Q: A tryptophan near the end of the chain stands out in the mostly helical site on this target, a DUF732 domain-containing protein from Mycobacterium.

The target sequence is: MSAGIGHGKALSPSALIATSLTGLVWLAPTAHADPDPISVGAYLHTLNVLHVPYDNPGRIVDIGNNVCQQARGGTDFDTIYPTVASNGYASAQAGQIMGAAVGTFCPDMEVAFDRWTNS

The starting minibinder, 82 residues long, is: SPARNEALLEILGEIFEKSPISKVAAALIFFVRRLQQGPPDPPEEVRREISERFASLKRPAEAEGNEALAAGIERVRDVYLA

Predicted structure:
Amino acid sequence: MSAGIGHGKALSPSALIATSLTGLVWLAPTAHADPDPISVGAYLHTLNVLHVPYDNPGRIVDIGNNVCQQARGGTDFDTIYPTVASNGYASAQAGQIMGAAVGTFCPDMEVAFDRWTNS
Amino acid sequence: SPARNEALLEILGEIFEKSPISKVAAALIFFVRRLQQGPPDPPEEVRREISERFASLKRPAEAEGNEALAAGIERVRDVYLA
């Protein structure tokens, strides 16, 4: 991961957190296609605290992994979002699922995610 | 830092129990999860960057008129940077 080419001055330290090109060295993402057990546990725990319902942990993990697979494949989050909602989740719950999935399964997609959340 | 991680998630749960609908809320969840995956005691310069990122997240929440979310962002910041 390369440090982003920032502005020539006034590059704030928050650029180390806010953009994936300047990504935080101490928050370096672990990018791989399959979620590991620790990430799965963190993802499910996050959804539990947020009270996002699911009958089957494997299914909700698959939904989150599909978010990340689509994002890594170049699909923008405006297109990914309705695919999550189509699994029977309200619009707010779909956003919570996406935030949890990107934050635990594919933090390397931060730039695209930030673009979506800021639009 | 396990106790802090649980406190951060509990605050998120409280924030979203009432109004869990903005993209700013999604950004906050992502950011908190990233913070929890990082080192427990970031250096002072990184702590300042983290504080600035919370301020950046708070700005759109205030523009949306979502005062509960803005206050929740401040609580999360205070717990993390305590």

How do they meet?

A: All the structures and changes in binding here come from computation, not measurement. The binder's second helix lies against the target from Gln96 to Thr117, its first helix meets target His45, Val49 and Leu50, and its third pairs Arg53 with target Glu110 and Asp114. Each mutant is compared with the baseline, the best design so far.

Q: How does L9G/A27L change binding?

A: It is predicted to erode binding. Binder Leu9, in helix 1, rests on target His45 and Val49, and binder Ala27, in helix 2, on target Thr117. The mutant has no reliable pose. Glycine may give up packing while leucine crowds a snug spot, but the effects can't be separated.

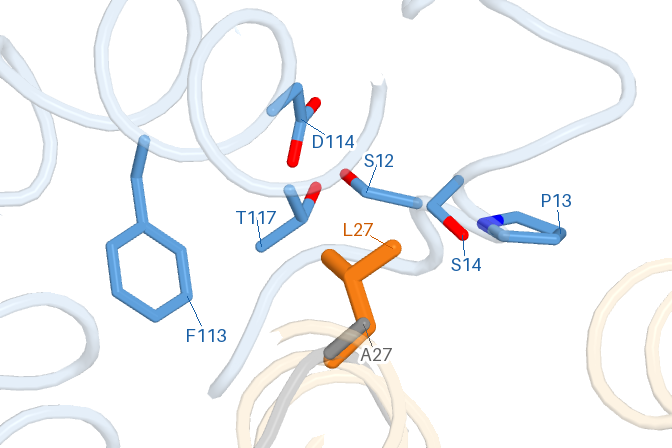
A27L near target Phe113, Asp114 and Thr117, with the old side chain gray, the new one orange and target residues blue. In every panel, a dashed line is a polar contact in that particular model; the text follows the consensus of the predictions, so the two can differ.

Q: Would G13V be preferred over the baseline?

A: No, the baseline is expected to bind better. Gly13 in the binder's first helix just grazes target Val49 and Leu50. The mutant can't be placed confidently; perhaps a branched side chain lacks room there.

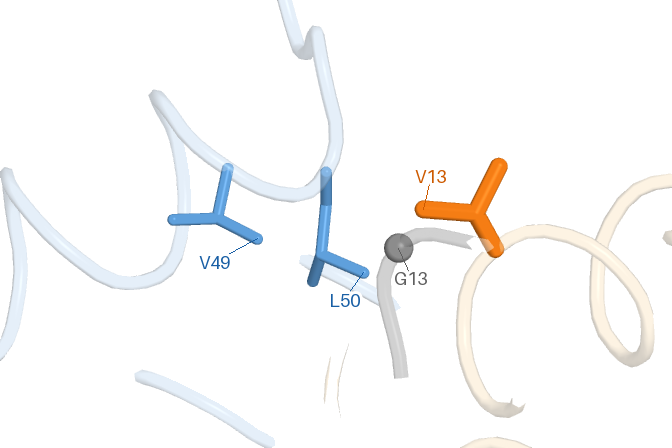
G13V beside target Val49 and Leu50.

Q: Is K23Y a stronger or a weaker candidate?

A: Weaker, by prediction. Binder Lys23, in helix 2, lies along target Trp116 and Thr117 and hydrogen-bonds to the Trp116 backbone and Ser119. Tyrosine's placement is uncertain, but a rigid ring probably can't reproduce that flexible reach.

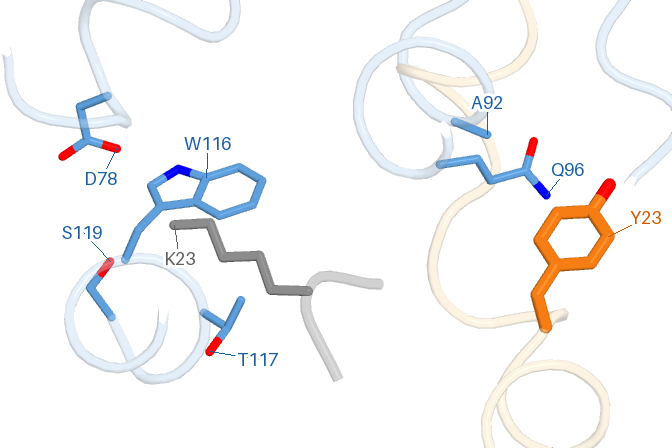
K23Y laid onto the baseline pose, near target Trp116, Thr117 and Ser119.

Q: Is binding better after I21E/A26F, or not?

A: Better, as modelled, and both substitutions carry forward. Binder loop position 21 touches target Ala92 either way. In helix 2, binder Ala26 hardly reaches the target, whereas Phe26 sits against its Ala92, Gly95, Gln96 and Trp116. The ring plausibly fills space over small residues, though neither substitution is tested alone.

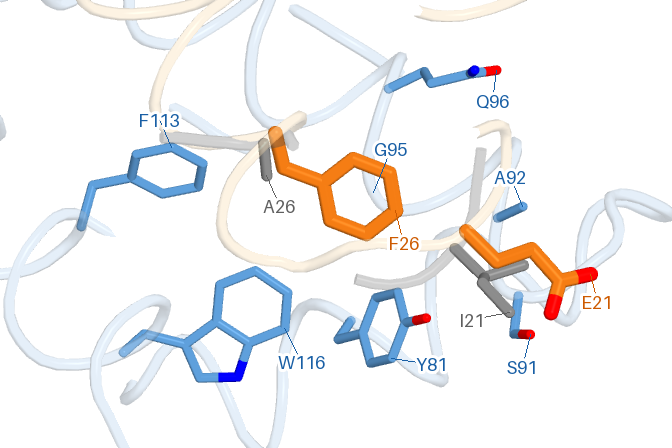
I21E/A26F with target Ala92, Gly95, Gln96 and Trp116.

Q: Does F26W/I29R bind more tightly than this baseline?

A: No, computed binding is far weaker, with no dependable pose. A turn along from Phe26, binder Ile29 contacts target Leu50, Gln96 and Gly99. Burying a charge there, enlarging the neighboring ring, or both could spoil the fit.

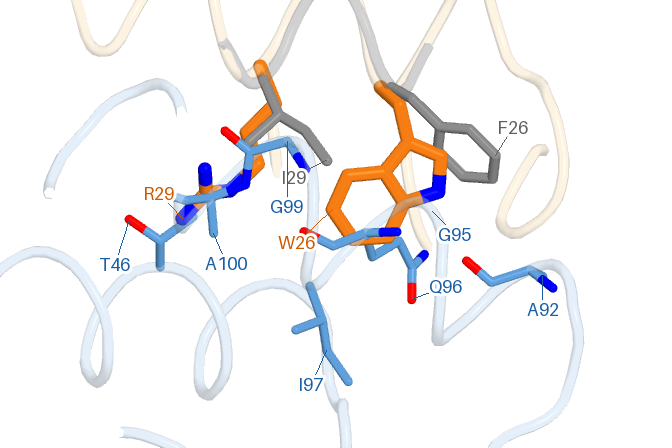
F26W/I29R laid onto the baseline pose, near target Gly95, Gln96 and Gly99.

Q: What does R34P/D41A do to binding?

A: It sharply erodes predicted binding and leaves the pose unsettled. Binder Arg34 leans on target Pro107, while the binder's loop residue Asp41 has no lasting contact. Proline may disrupt helix 2, though the loop substitution could contribute.

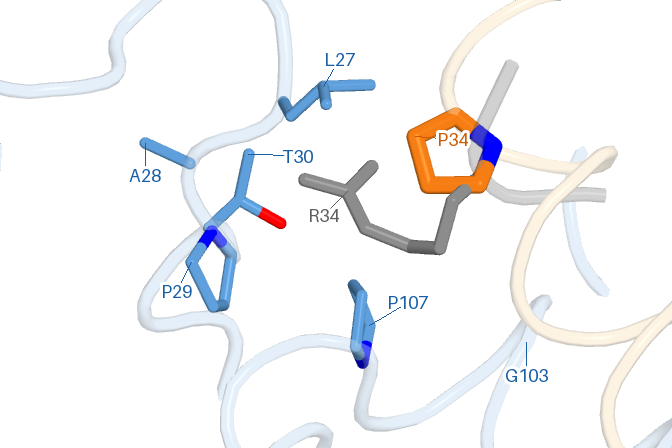
R34P laid onto the baseline pose, near target Gly103 and Pro107.

Q: Would D41L/P43L be the better choice for engaging the target?

A: No, the predictions favor the baseline. Neither binder loop residue holds the target steadily, and the mutant's pose is uncertain, so contacts don't explain the loss.

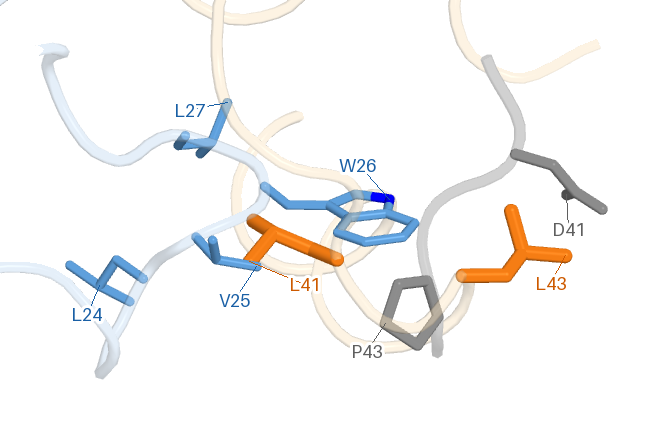
D41L/P43L laid onto the baseline pose, near target Leu24 through Leu27.

Q: Would F30Y be stronger or weaker?

A: Neither; it is computed to be about equivalent and isn't kept. Both rings, on the binder's second helix, contact target Val102, Gly103, Pro107 and Glu110. Tyrosine gains a hydrogen bond to Glu110 but loses packing with target Phe113, possibly an even trade.

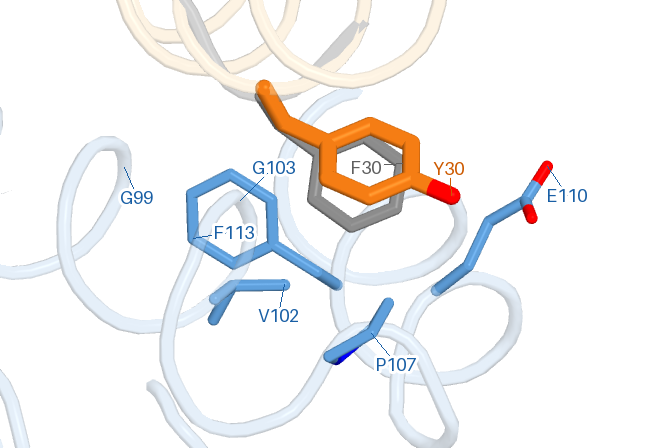
F30Y among target Val102, Pro107, Glu110 and Phe113.

Q: Does binding improve after P39V?

A: No, it is predicted to worsen. Binder Pro39 sits in a loop without persistent target contact, and the mutant can't be reliably positioned. The contacts offer no reason.

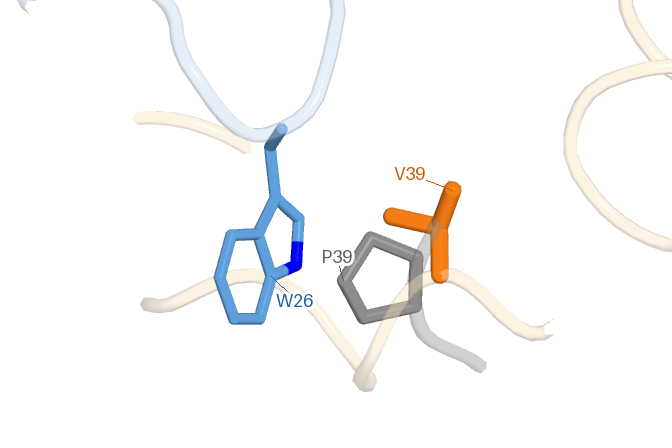
P39V laid onto the baseline pose, near target Trp26.

Q: Does F16P/D41P hold the target more tightly?

A: No, modelled binding is much weaker, with no trustworthy pose. Binder Phe16 covers target Leu50 and Gln96. Proline removes that ring and probably distorts helix 1, while the loop substitution's share is unknown.

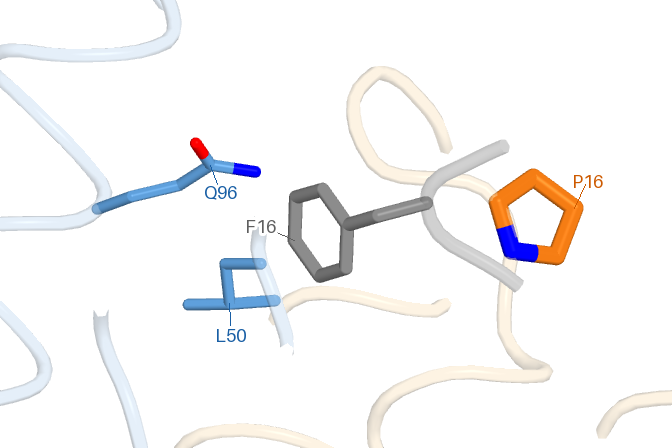
F16P beside target Leu50 and Gln96.

Q: Briefly, how does R33L affect binding?

A: It greatly boosts predicted binding and joins the baseline. Binder Arg33, in helix 2, rests on target Gly103 and Thr104. Leucine keeps those contacts and adds target Thr46 and Ala100. This patch of methyl groups and backbone seems to suit a compact hydrophobic side chain better than a long, charged one.

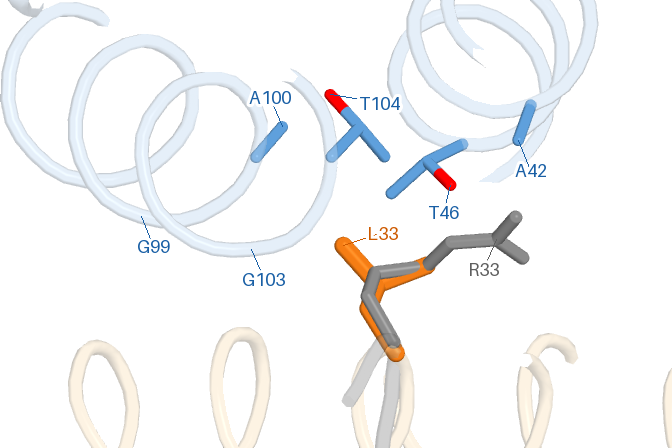
R33L with target Thr46, Ala100, Gly103 and Thr104.

Q: Is L12M/F31V preferable to that design?

A: No, the baseline is expected to bind better. Position 12 in the binder's first helix only brushes target Leu50, and position 31 in its second has no stable contact, before or after. The interface leaves this loss unexplained.

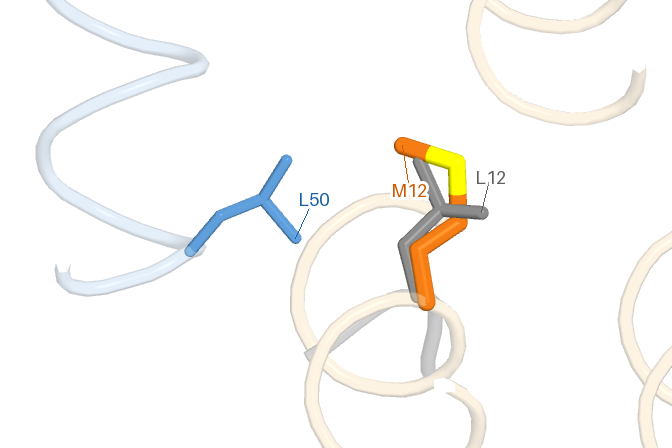
L12M near target Leu50.

Q: Does I50V make a stronger or a weaker candidate?

A: Neither, by prediction, so the baseline stands. Both side chains, in the binder's third helix, lack steady contact with the target.

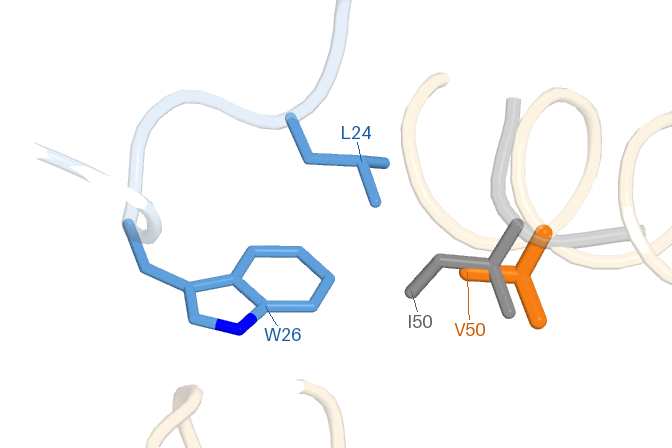
I50V near target Leu24 and Trp26.

Q: And is binding any better after V46T?

A: No, it is modelled as essentially unchanged, and valine stays. In this comparison, neither residue at this helix 3 position consistently engages the target.

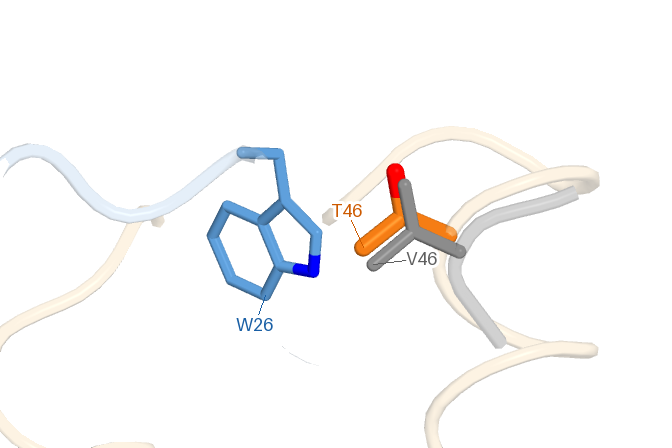
V46T near target Trp26.

Q: Does F31H/R34F bind more tightly than the baseline?

A: No, computed binding is weaker. Binder His31 gains a hydrogen bond to target Asp114, but binder Arg53 loses its salt bridge to that residue. Binder position 34 also loses its contact with target Pro107. The losses apparently outweigh the gain.

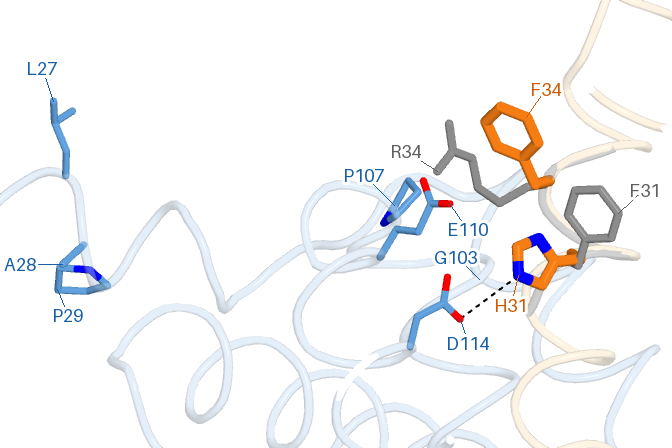
F31H/R34F with target Pro107, Glu110 and Asp114.

Q: What is the effect of F30A/P60R?

A: It boosts predicted binding, and both substitutions are kept. Binder Ala30 still meets target Val102 and Phe113 and adds Gly99, but gives up Gly103, Pro107 and Glu110. In helix 3, binder Pro60 has no steady contact, whereas Arg60 forms a salt bridge with target Asp114 and hydrogen-bonds to Thr117 and Asn118. Meanwhile, binder Phe26 shifts from target Trp116 to Phe113, and binder Phe31 reaches target Glu110. The new polar contacts may drive the gain, but neither substitution is isolated.

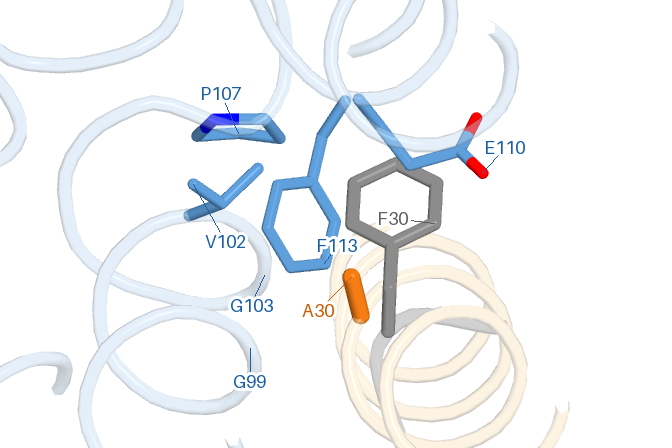
F30A among target Gly99, Val102 and Phe113.

Q: Would E21G/F26G be preferred now?

A: No, the baseline is modelled to bind better. Binder Glu21 and Phe26 together cover target Ala92, Gly95, Gln96 and Phe113, a surface the glycines only skim. Lost packing and a floppier backbone are both plausible causes.

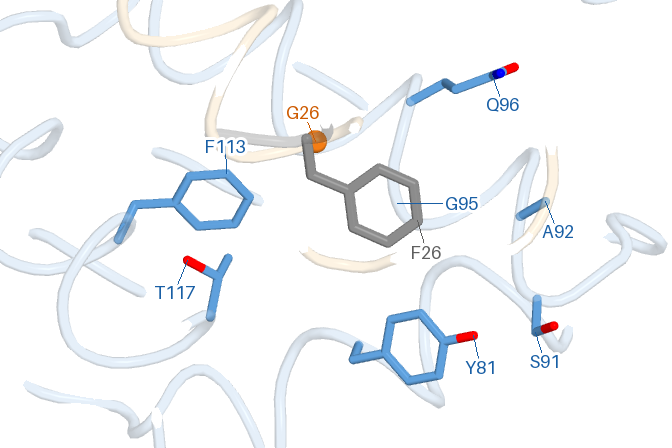
F26G near target Ala92, Gly95, Gln96 and Phe113.

Q: Is E6R stronger or weaker?

A: Neither; it seems equivalent in the predictions and isn't adopted. Binder Glu6, in helix 1, hydrogen-bonds to target His45, while arginine finds no lasting partner. That bond may be dispensable, or offset by binder Arg34's new contacts with target Leu27 and Gly103.

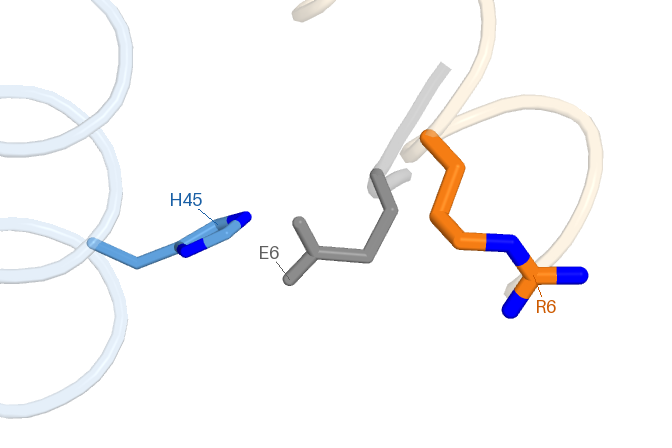
E6R beside target His45.

Q: Which design comes out best overall?

A: The one carrying I21E/A26F/F30A/R33L/P60R, predicted to bind far better than the start and with a confidently modelled interface.

Its sequence is: SPARNEALLEILGEIFEKSPESKVAFALIAFVLRLQQGPPDPPEEVRREISERFASLKRRAEAEGNEALAAGIERVRDVYLA

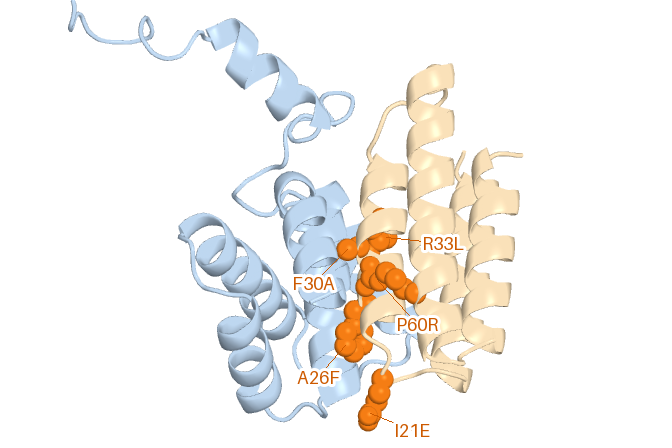
The whole final complex, with the target pale blue, the binder pale orange and side chains that differ from the start as orange spheres.

Q: So what does this target want from a binder?

A: The predictions favor a hydrophobic helix face laid over the target's small residues from Ala92 to Thr104. Leucine at binder position 33 has the clearest support. Alongside it, the favored binder has phenylalanine at 26, isoleucine at 29 and alanine at 27 and 30, while its Leu9 and Phe16 cover target Val49 and Leu50, though those choices rest on paired substitutions.

Around that core, they favor positive side chains: binder Arg34, Arg53 and Arg60 facing the acidic patch of target Glu110 and Asp114, and binder Lys23 along target Trp116.

In the binder, they disfavor valine at 13 or 39 and tyrosine at 23. The paired mutants also caution against proline at helical positions 16 and 34, glycine in place of packing side chains, and a charge at 29.